Designing an antibody against an archaeal thioredoxin domain

The binder covers a patch of loops and short stretches of helix on a thioredoxin domain protein from Archaeoglobaceae. This surface mixes acidic side chains, hydrophobic residues and exposed backbone. All structures and binding effects described here come from computation, with no laboratory measurement behind them.

The target sequence: MIKAIVFTSDSCPYCRIFEKIVLNELKRKFPIEFEVVNISKNPDLAEKFNIEIVPTLILVKDGKVIGGFMGFSDLKTAEAAIKKQLKANCYGKCP

The starting antibody Fv: VH: EVQLVESGGGLVQPGGSLRLSCAASGFTFDDYYMHWVRQAPGKGLEWVAGIRPYSGRTYYADSVKGRFTISADTSKNTAYLQMNSLRAEDTAVYYCARHSAEAGKSGLYWGQGTLVTVSS VL: DIQMTQSPSSLSASVGDRVTITCRASQDINMMVAWYQQKPGKAPKLLISWTNKLQSGVPSRFSGSGSGTDFTLTISSLQPEDFATYYCQQHRGYPYTFGQGTKVEIK

Backbone model:
């Protein structure tokens, strides 16, 4: 199954806005699991995926990164990126 | 107010050692990346080393690998650059800089620099 | 390593002129470009991060644009205090690299 991991930090105001406005809507729209990880509190996981910029969302399938995006823009941009990535990875079915 | 104060620069002979310090204040030290960037007289900017304080992971420019060591002491909000086997080409102003993980604020904020002169 | 090619290396301009400085990355760096101003004897000052995010206290005549590999710093109406050297910098990957600088001089 495809899972989303969202990386944040305490010293990131955009991360709070992203979580409240963007992430909550993504959770409503996409039938996948979402996990939020603080890079300062979970340095091993952030290091495993080489995360330098927050907020960063990655899509993981079977332990491998299959997509995502770095930075923060708005809900419409984030939704479009995830929808494209899920379609490209045959979420539901593959042609 | 964010402040970065470098210290430890000076005159040193080739083959010598010097330790630079960067005292940080005004921000949550563990949430930022710390860097050293140098500028030789009349030259451009060269990134030297970086550290992720929350994990301790370090990175070096090829020109200093094996000779310089970056470290951080989170209890003192201080980054360090241990410089060994110094060469004339290491002569520069050394700037401490911090860098935020936050996408919209991810540029470098600079200290005022400390001069290192490597000469006989 | 990611090379940053900055142009021009120098330019002469008059107060009030529109100045454009470009920076090209050797590979895709997303939006991960910062621009710095440096005056003689001073530390670099961050003007713009994340391609186009103007930093606090920086005049609105400074702007940035671009994405991927091609980036631009624009000064819409050059002021006397803007005569300085300007650097672009990528932070997409280590080693972090800078352009060679653009010296903006009074004509």
């Amino acid at each position: 199954m495809i899972k989303a991991i969202v990386f944040t930090s305490d010293s990131c105001p955009y991360c709070r806005i992203f979580e409240k406005i963007v992430l909550n809507e993504l959770k409503r729209k996409f039938p996948i699991e979402f996990e939020v990880v603080n890079i300062s509190k979970n340095p091993d996981l952030a290091e495993k995926f080489n995360i330098e910029i927050v907020p960063t969302l990655i899509l993981v399938k079977d332990g491998k990164v299959i997509g995502g995006f770095m930075g923060f823009s708005d809900l419409k941009t984030a939704e479009a990126a995830i929808k494209k990535q899920l379609k490209a990875n045959c979420y539901g079915k593959c042609p | 107010e964010v402040q970065l104060v470098e210290s430890g620069g000076g005159l040193v002979q080739p083959g010598g050692s010097l330790r630079l310090s960067c005292a940080a204040s005004g921000f949550t030290f563990d949430d930022y990346y710390m860097h050293w960037v140098r500028q030789a007289p009349g030259k451009g900017l060269e990134w030297v080393a970086g550290i992720r304080p929350y994990s301790g992971r370090t990175y070096y420019a090829d020109s200093v690998k094996g000779r310089f060591t970056i470290s951080a002491d989170t209890s003192k909000n201080t980054a360090y650059l241990q410089m060994n086997s110094l060469r004339a080409e290491d002569t520069a102003v050394y700037y401490c800089a911090r860098h935020s993980a936050e996408a919209g604020k991810s540029g470098l904020y600079w200290g005022q620099g400390t001069l290192v002169t490597v000469s006989s | 390593d990611i090379q940053m090619t900055q142009s021009p290396s120098s330019l002469s301009a008059s107060v009030g002129d529109r100045v454009t400085i470009t920076c090209r990355a050797s590979q895709d760096i997303n939006m991960m470009v910062a621009w710095y101003q440096q005056k003689p004897g001073k530390a670099p000052k961050l003007l713009i991060s994340w391609t186009n995010k103007l930093q606090s206290g920086v005049p609105s005549r400074f702007s940035g644009s671009g994405s991927g590999t091609d980036f631009t710093l624009t000064i819409s109406s050059l002021q006397p205090e803007d005569f300085a050297t300007y650097y672009c910098q990528q932070h997409r990957g280590y080693p972090y690299t800078f352009g060679q600088g653009t010296k903006v001089e009074i004509k």

Numbering runs sequentially along each chain. Antibody residues are marked heavy or light, and unmarked residues are the target's.

Initially, heavy CDR-H1 reaches S11, S40 and E52, while CDR-H2 spans I39 to E52. CDR-H3 lies along C12, Y14 and V54, and the light chain meets E52, I53, M70 and G71. Each candidate makes one swap in the current lead, the best design so far.

1. What does heavy G104M do in CDR-H3? Predicted affinity rises, and this candidate becomes the current lead. Glycine only grazes Y14, whereas methionine rests against it, probably supplying useful hydrophobic contact. Light W50 also gains M70. Heavy R52 trades its hydrogen bond to N50 for the I51 backbone, and heavy D31 loses bonds to S40 and the S11 backbone.

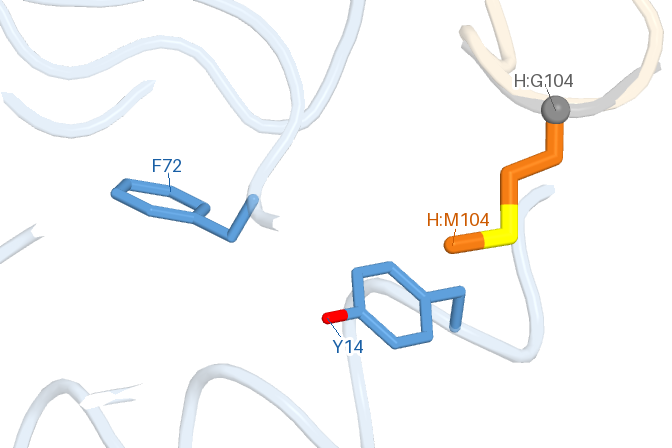
Heavy G104M near Y14 and F72, with the old side chain gray, the new one orange and target residues blue. These views use one predicted model apiece and draw its polar contacts as dashes; some don't hold up in repeat predictions, and the text doesn't count them.

2. How does heavy Y33L fare in CDR-H1? It comes out behind in the prediction. Tyrosine lies against E52, but the shorter leucine hardly reaches it. New contacts elsewhere with S11, P43 and Y14 apparently do not make up for the ring.

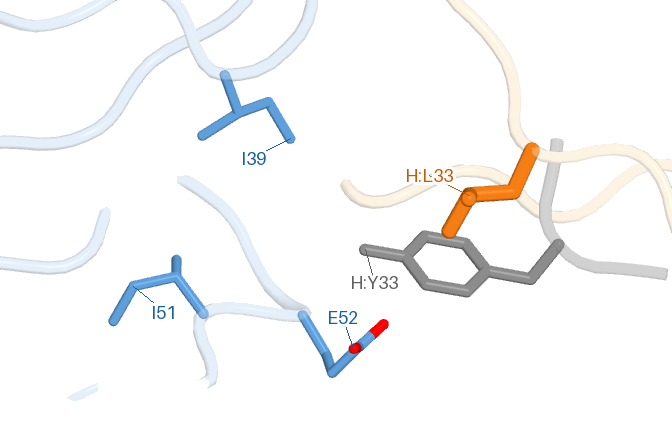
Heavy Y33L with I39, I51 and E52.

3. What happens when heavy R57E reverses a charge in CDR-H2? The calculation strongly disfavors it. Arginine lies along E47 and forms a salt bridge with it, while the variant cannot be placed reliably. Putting one acid opposite another is a likely cause.

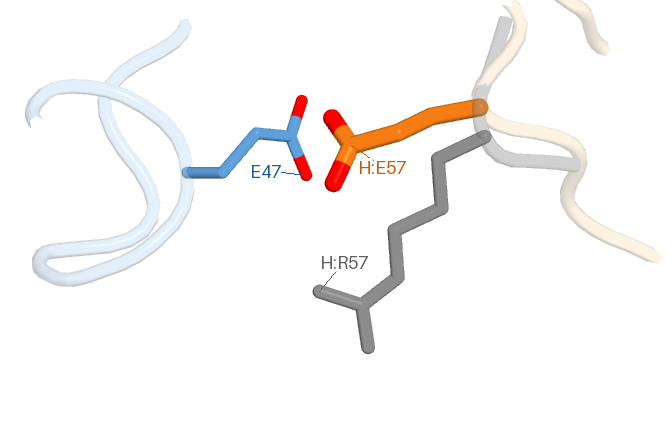
Heavy R57E near E47, overlaid on the earlier design's pose.

4. Can heavy R52I serve in the same loop? Predicted affinity falls sharply, and the pose becomes uncertain. Arginine makes salt bridges with E47 and E52 and a hydrogen bond to the I51 backbone. Isoleucine's side chain can do none of this, which suggests the acidic pair needs a positive partner.

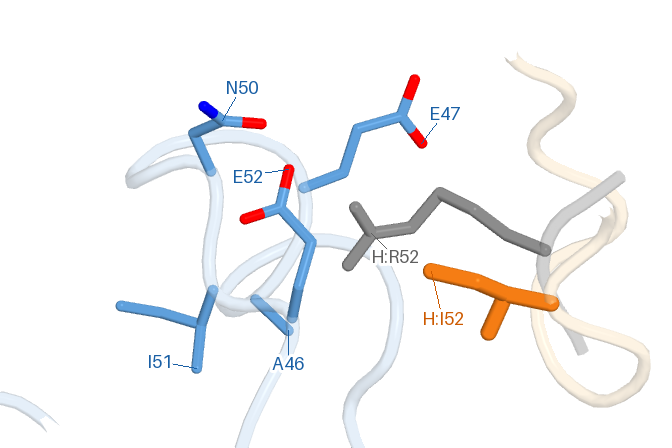
Heavy R52I with A46, E47, N50, I51 and E52.

5. What about an acid in CDR-H1, heavy Y33D? It is far less likely to bind, by the model, which finds no dependable arrangement. Aspartate removes the ring that lay against E52 and probably adds repulsion, which would explain why it fares worse than leucine.

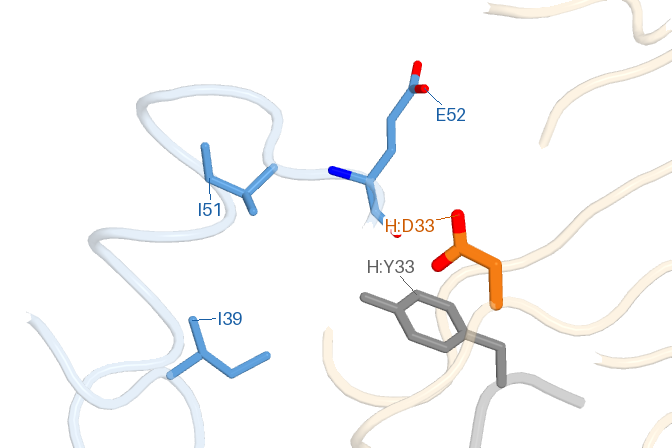
Heavy Y33D with I39, I51 and E52.

6. How does CDR-H3 take heavy G107T? The candidate comes out far behind in the prediction, with its placement in doubt. The glycine has no consistent target contact, so contacts do not explain this. The loop may need a backbone shape that the branched threonine resists.

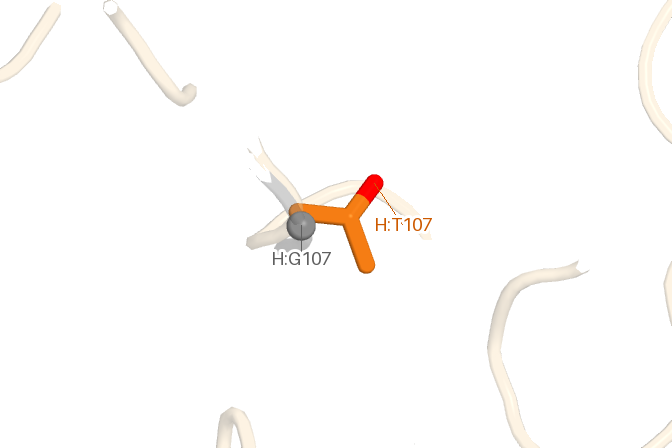
Heavy G107T, with no target residue close enough to be drawn.

7. What does a small, neutral side chain do in heavy R57S? Predicted affinity drops steeply, and no trustworthy pose emerges. Serine brings no negative charge toward E47, so repulsion cannot be the whole story at this position. Losing arginine's reach and positive charge seems to be enough.

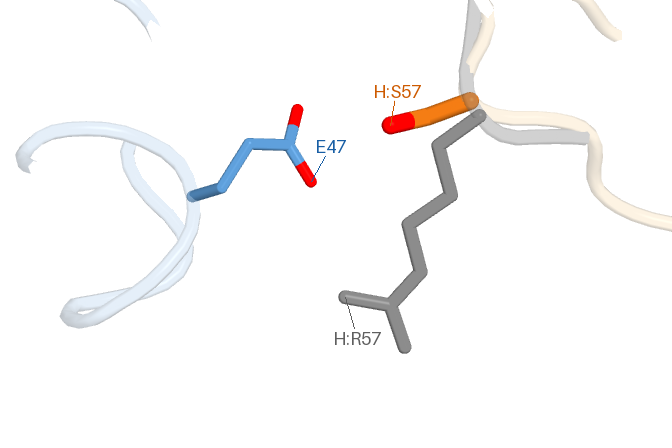
Heavy R57S near E47, overlaid on the earlier design's pose.

8. What follows from heavy H99R in CDR-H3? The calculation favors it, and it joins heavy M104 in the current lead. Histidine makes no lasting contact with the target. Arginine forms a salt bridge with E52 and a hydrogen bond to its backbone, so its length and charge appear to put an idle position to work.

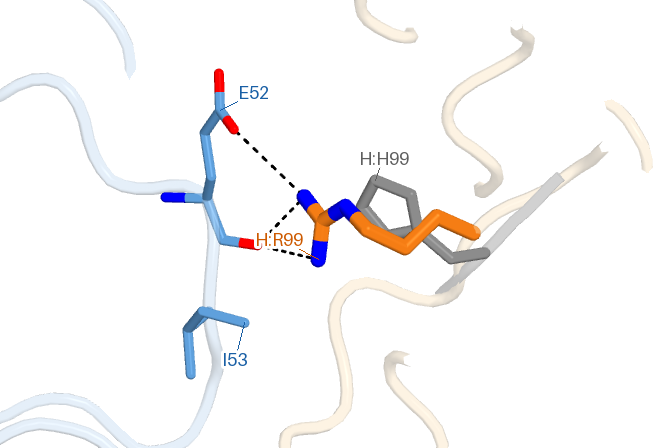
Heavy H99R with E52 and I53.

9. How does light Y94A play out in CDR-L3? Predicted affinity falls. Tyrosine both leans on E52 and hydrogen bonds to it, while alanine has no stable contact. Light Y96 picks up a hydrogen bond to E52, but this seems an incomplete replacement.

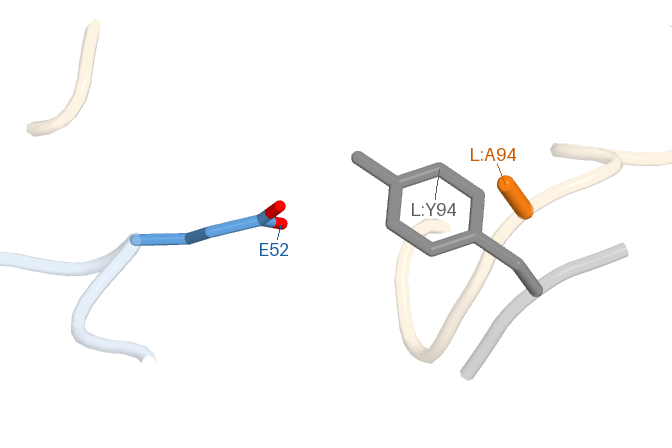
Light Y94A with E52.

10. Does a positive charge suit CDR-H1, as in heavy Y33K? It is less likely to bind, by the model. Lysine replaces the ring's contact with a salt bridge to E52, and contacts appear elsewhere with S11, Y14 and G71. However, light Y94 loses its hold on E52, and heavy Y54 leaves S40. A new salt bridge may cost more than it brings when neighboring contacts give way.

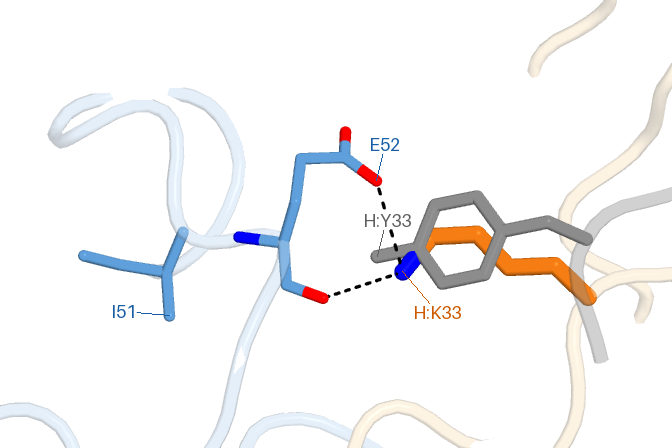
Heavy Y33K with I51 and E52.

11. What comes of a charge reversal in CDR-H3, heavy E102R? It is heavily disfavored by the calculation, and its binding mode is unresolved. Glutamate sits against C12 and Y14, and in some designs hydrogen bonds to the Y14 backbone. An acid plausibly suits this spot at the start of a helix, where a longer, positive arginine would fit poorly.

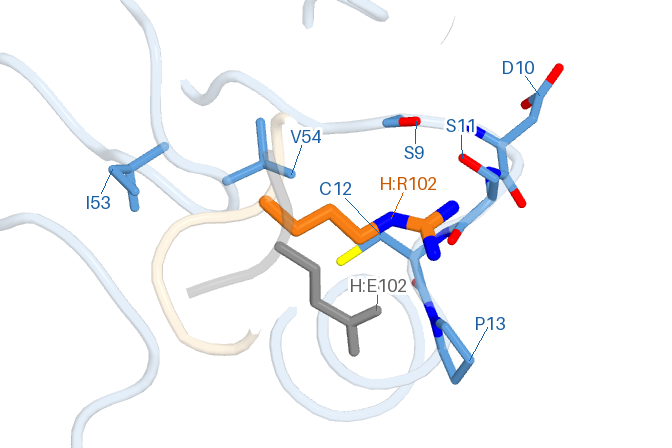
Heavy E102R near S9 through P13, I53 and V54, overlaid on the earlier design's pose.

12. What does added bulk do next door, in heavy A103L? The prediction puts it far behind and offers no reliable pose. The alanine's backbone hydrogen bonds to the backbone of V54. Such pairing demands a close approach, which leucine may obstruct.

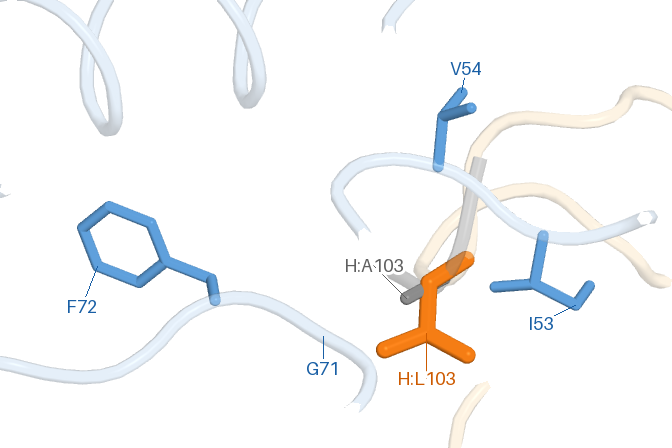
Heavy A103L with I53, V54, G71 and F72.

13. How does heavy Y54R compare in CDR-H2? Predicted affinity is about unchanged, so the current lead keeps tyrosine. Both side chains lie against S40 and P43. Arginine adds a hydrogen bond to the S40 backbone, while heavy R52 loses its bond to the I51 backbone, and the two effects may cancel.

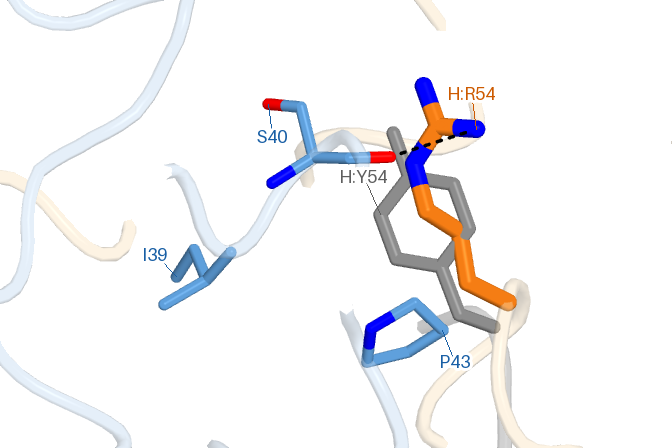
Heavy Y54R with I39, S40 and P43.

14. What does heavy R57E do now that heavy R99 is present? Once again the calculation strongly disfavors it and cannot settle on a pose. The extra positive charge at E52 apparently cannot compensate for replacing E47's salt-bridge partner with an acid.

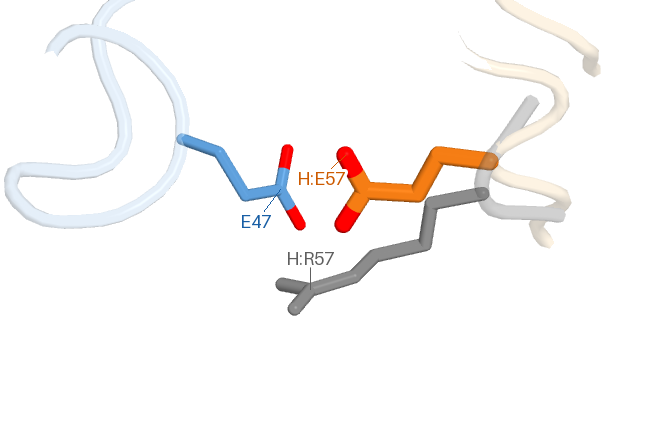
Heavy R57E near E47, overlaid on the pose of the earlier design.

15. Can light Y94M stand in for the CDR-L3 tyrosine? Predicted affinity falls a long way. Methionine only brushes E52 and lacks the hydroxyl that bonded to it, and heavy R52 loses its salt bridge to E52 as well. That knock-on loss may be why it does worse than alanine.

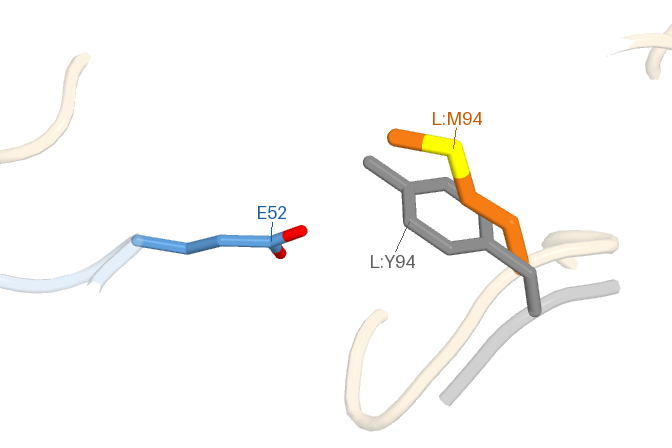
Light Y94M with E52.

16. What difference does heavy R52K make in CDR-H2? It comes out ahead in the prediction and becomes the current lead. Lysine keeps the salt bridges to E47 and E52 and adds close contact with E47, while giving up arginine's hydrogen bonds to N50 and the I51 backbone. Heavy Y32, Y54 and S55 gain contacts with S11, I39 and E47 respectively, though light W50 loses M70. Given the isoleucine result, charge looks essential, and the slimmer lysine may let its neighbors settle closer.

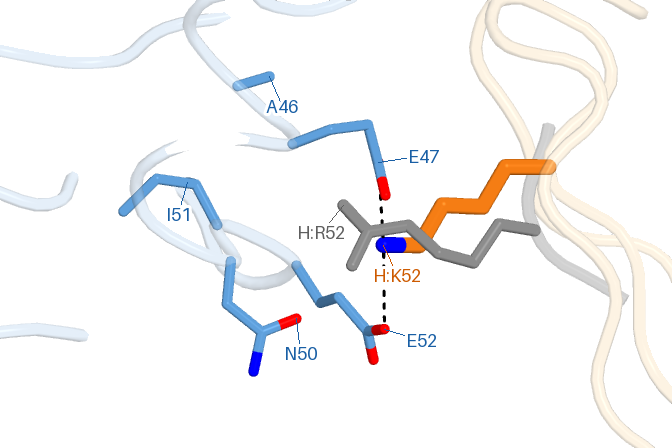
Heavy R52K with A46, E47, N50, I51 and E52.

17. With that lysine in place, what does the reversion heavy R99H do? It is less likely to bind, by the model, so arginine stays. Histidine gives up the salt bridge and backbone hydrogen bond to E52, and heavy K52 fits less closely against E47. Heavy Y33 gains a bond to the E52 backbone, apparently too little to compensate.

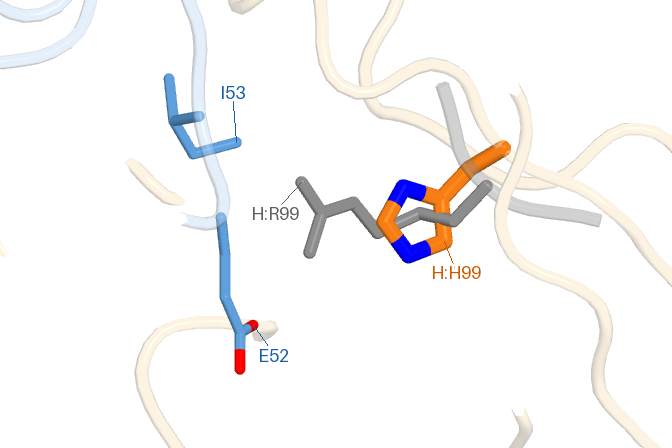
Heavy R99H with E52 and I53.

The best design overall is candidate 16, carrying heavy R52K/H99R/G104M. It comes out far ahead of the start in the prediction, and its interface is modelled with confidence.

Its sequence: VH: EVQLVESGGGLVQPGGSLRLSCAASGFTFDDYYMHWVRQAPGKGLEWVAGIKPYSGRTYYADSVKGRFTISADTSKNTAYLQMNSLRAEDTAVYYCARRSAEAMKSGLYWGQGTLVTVSS VL: DIQMTQSPSSLSASVGDRVTITCRASQDINMMVAWYQQKPGKAPKLLISWTNKLQSGVPSRFSGSGSGTDFTLTISSLQPEDFATYYCQQHRGYPYTFGQGTKVEIK

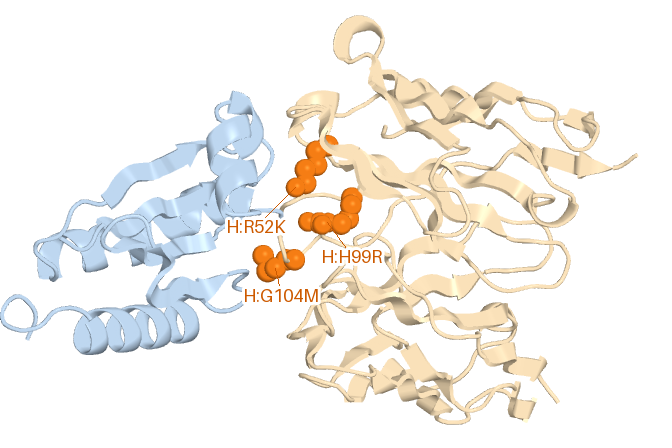
The final complex, with the target pale blue, the binder pale orange and side chains that differ from the start as orange spheres.

The predictions favor a binder organized around the target's E47 and E52. Heavy K52 bridges both acids, and heavy R99 engages the side chain and backbone of E52. Heavy R57 is worth keeping beside E47, although the final model shows contact there without a salt bridge. E52 also prefers tyrosines at heavy 33 and light 94, where every replacement tried lowers predicted affinity.

Along CDR-H3, the predictions favor methionine at heavy 104 against Y14, glutamate at heavy 102 by C12 and the Y14 backbone, and a small residue at heavy 103, which joins heavy A101 in pairing with the V54 backbone. Heavy 54 accepts tyrosine or arginine over S40 and P43. Light M32 and W50 cover M70, I53 and G71, but remain untested.

The changes to avoid, by the model, are acids facing E47 or E52, loss of the positive side chains that meet them, arginine at heavy 102, bulk at heavy 103, and threonine in place of heavy G107.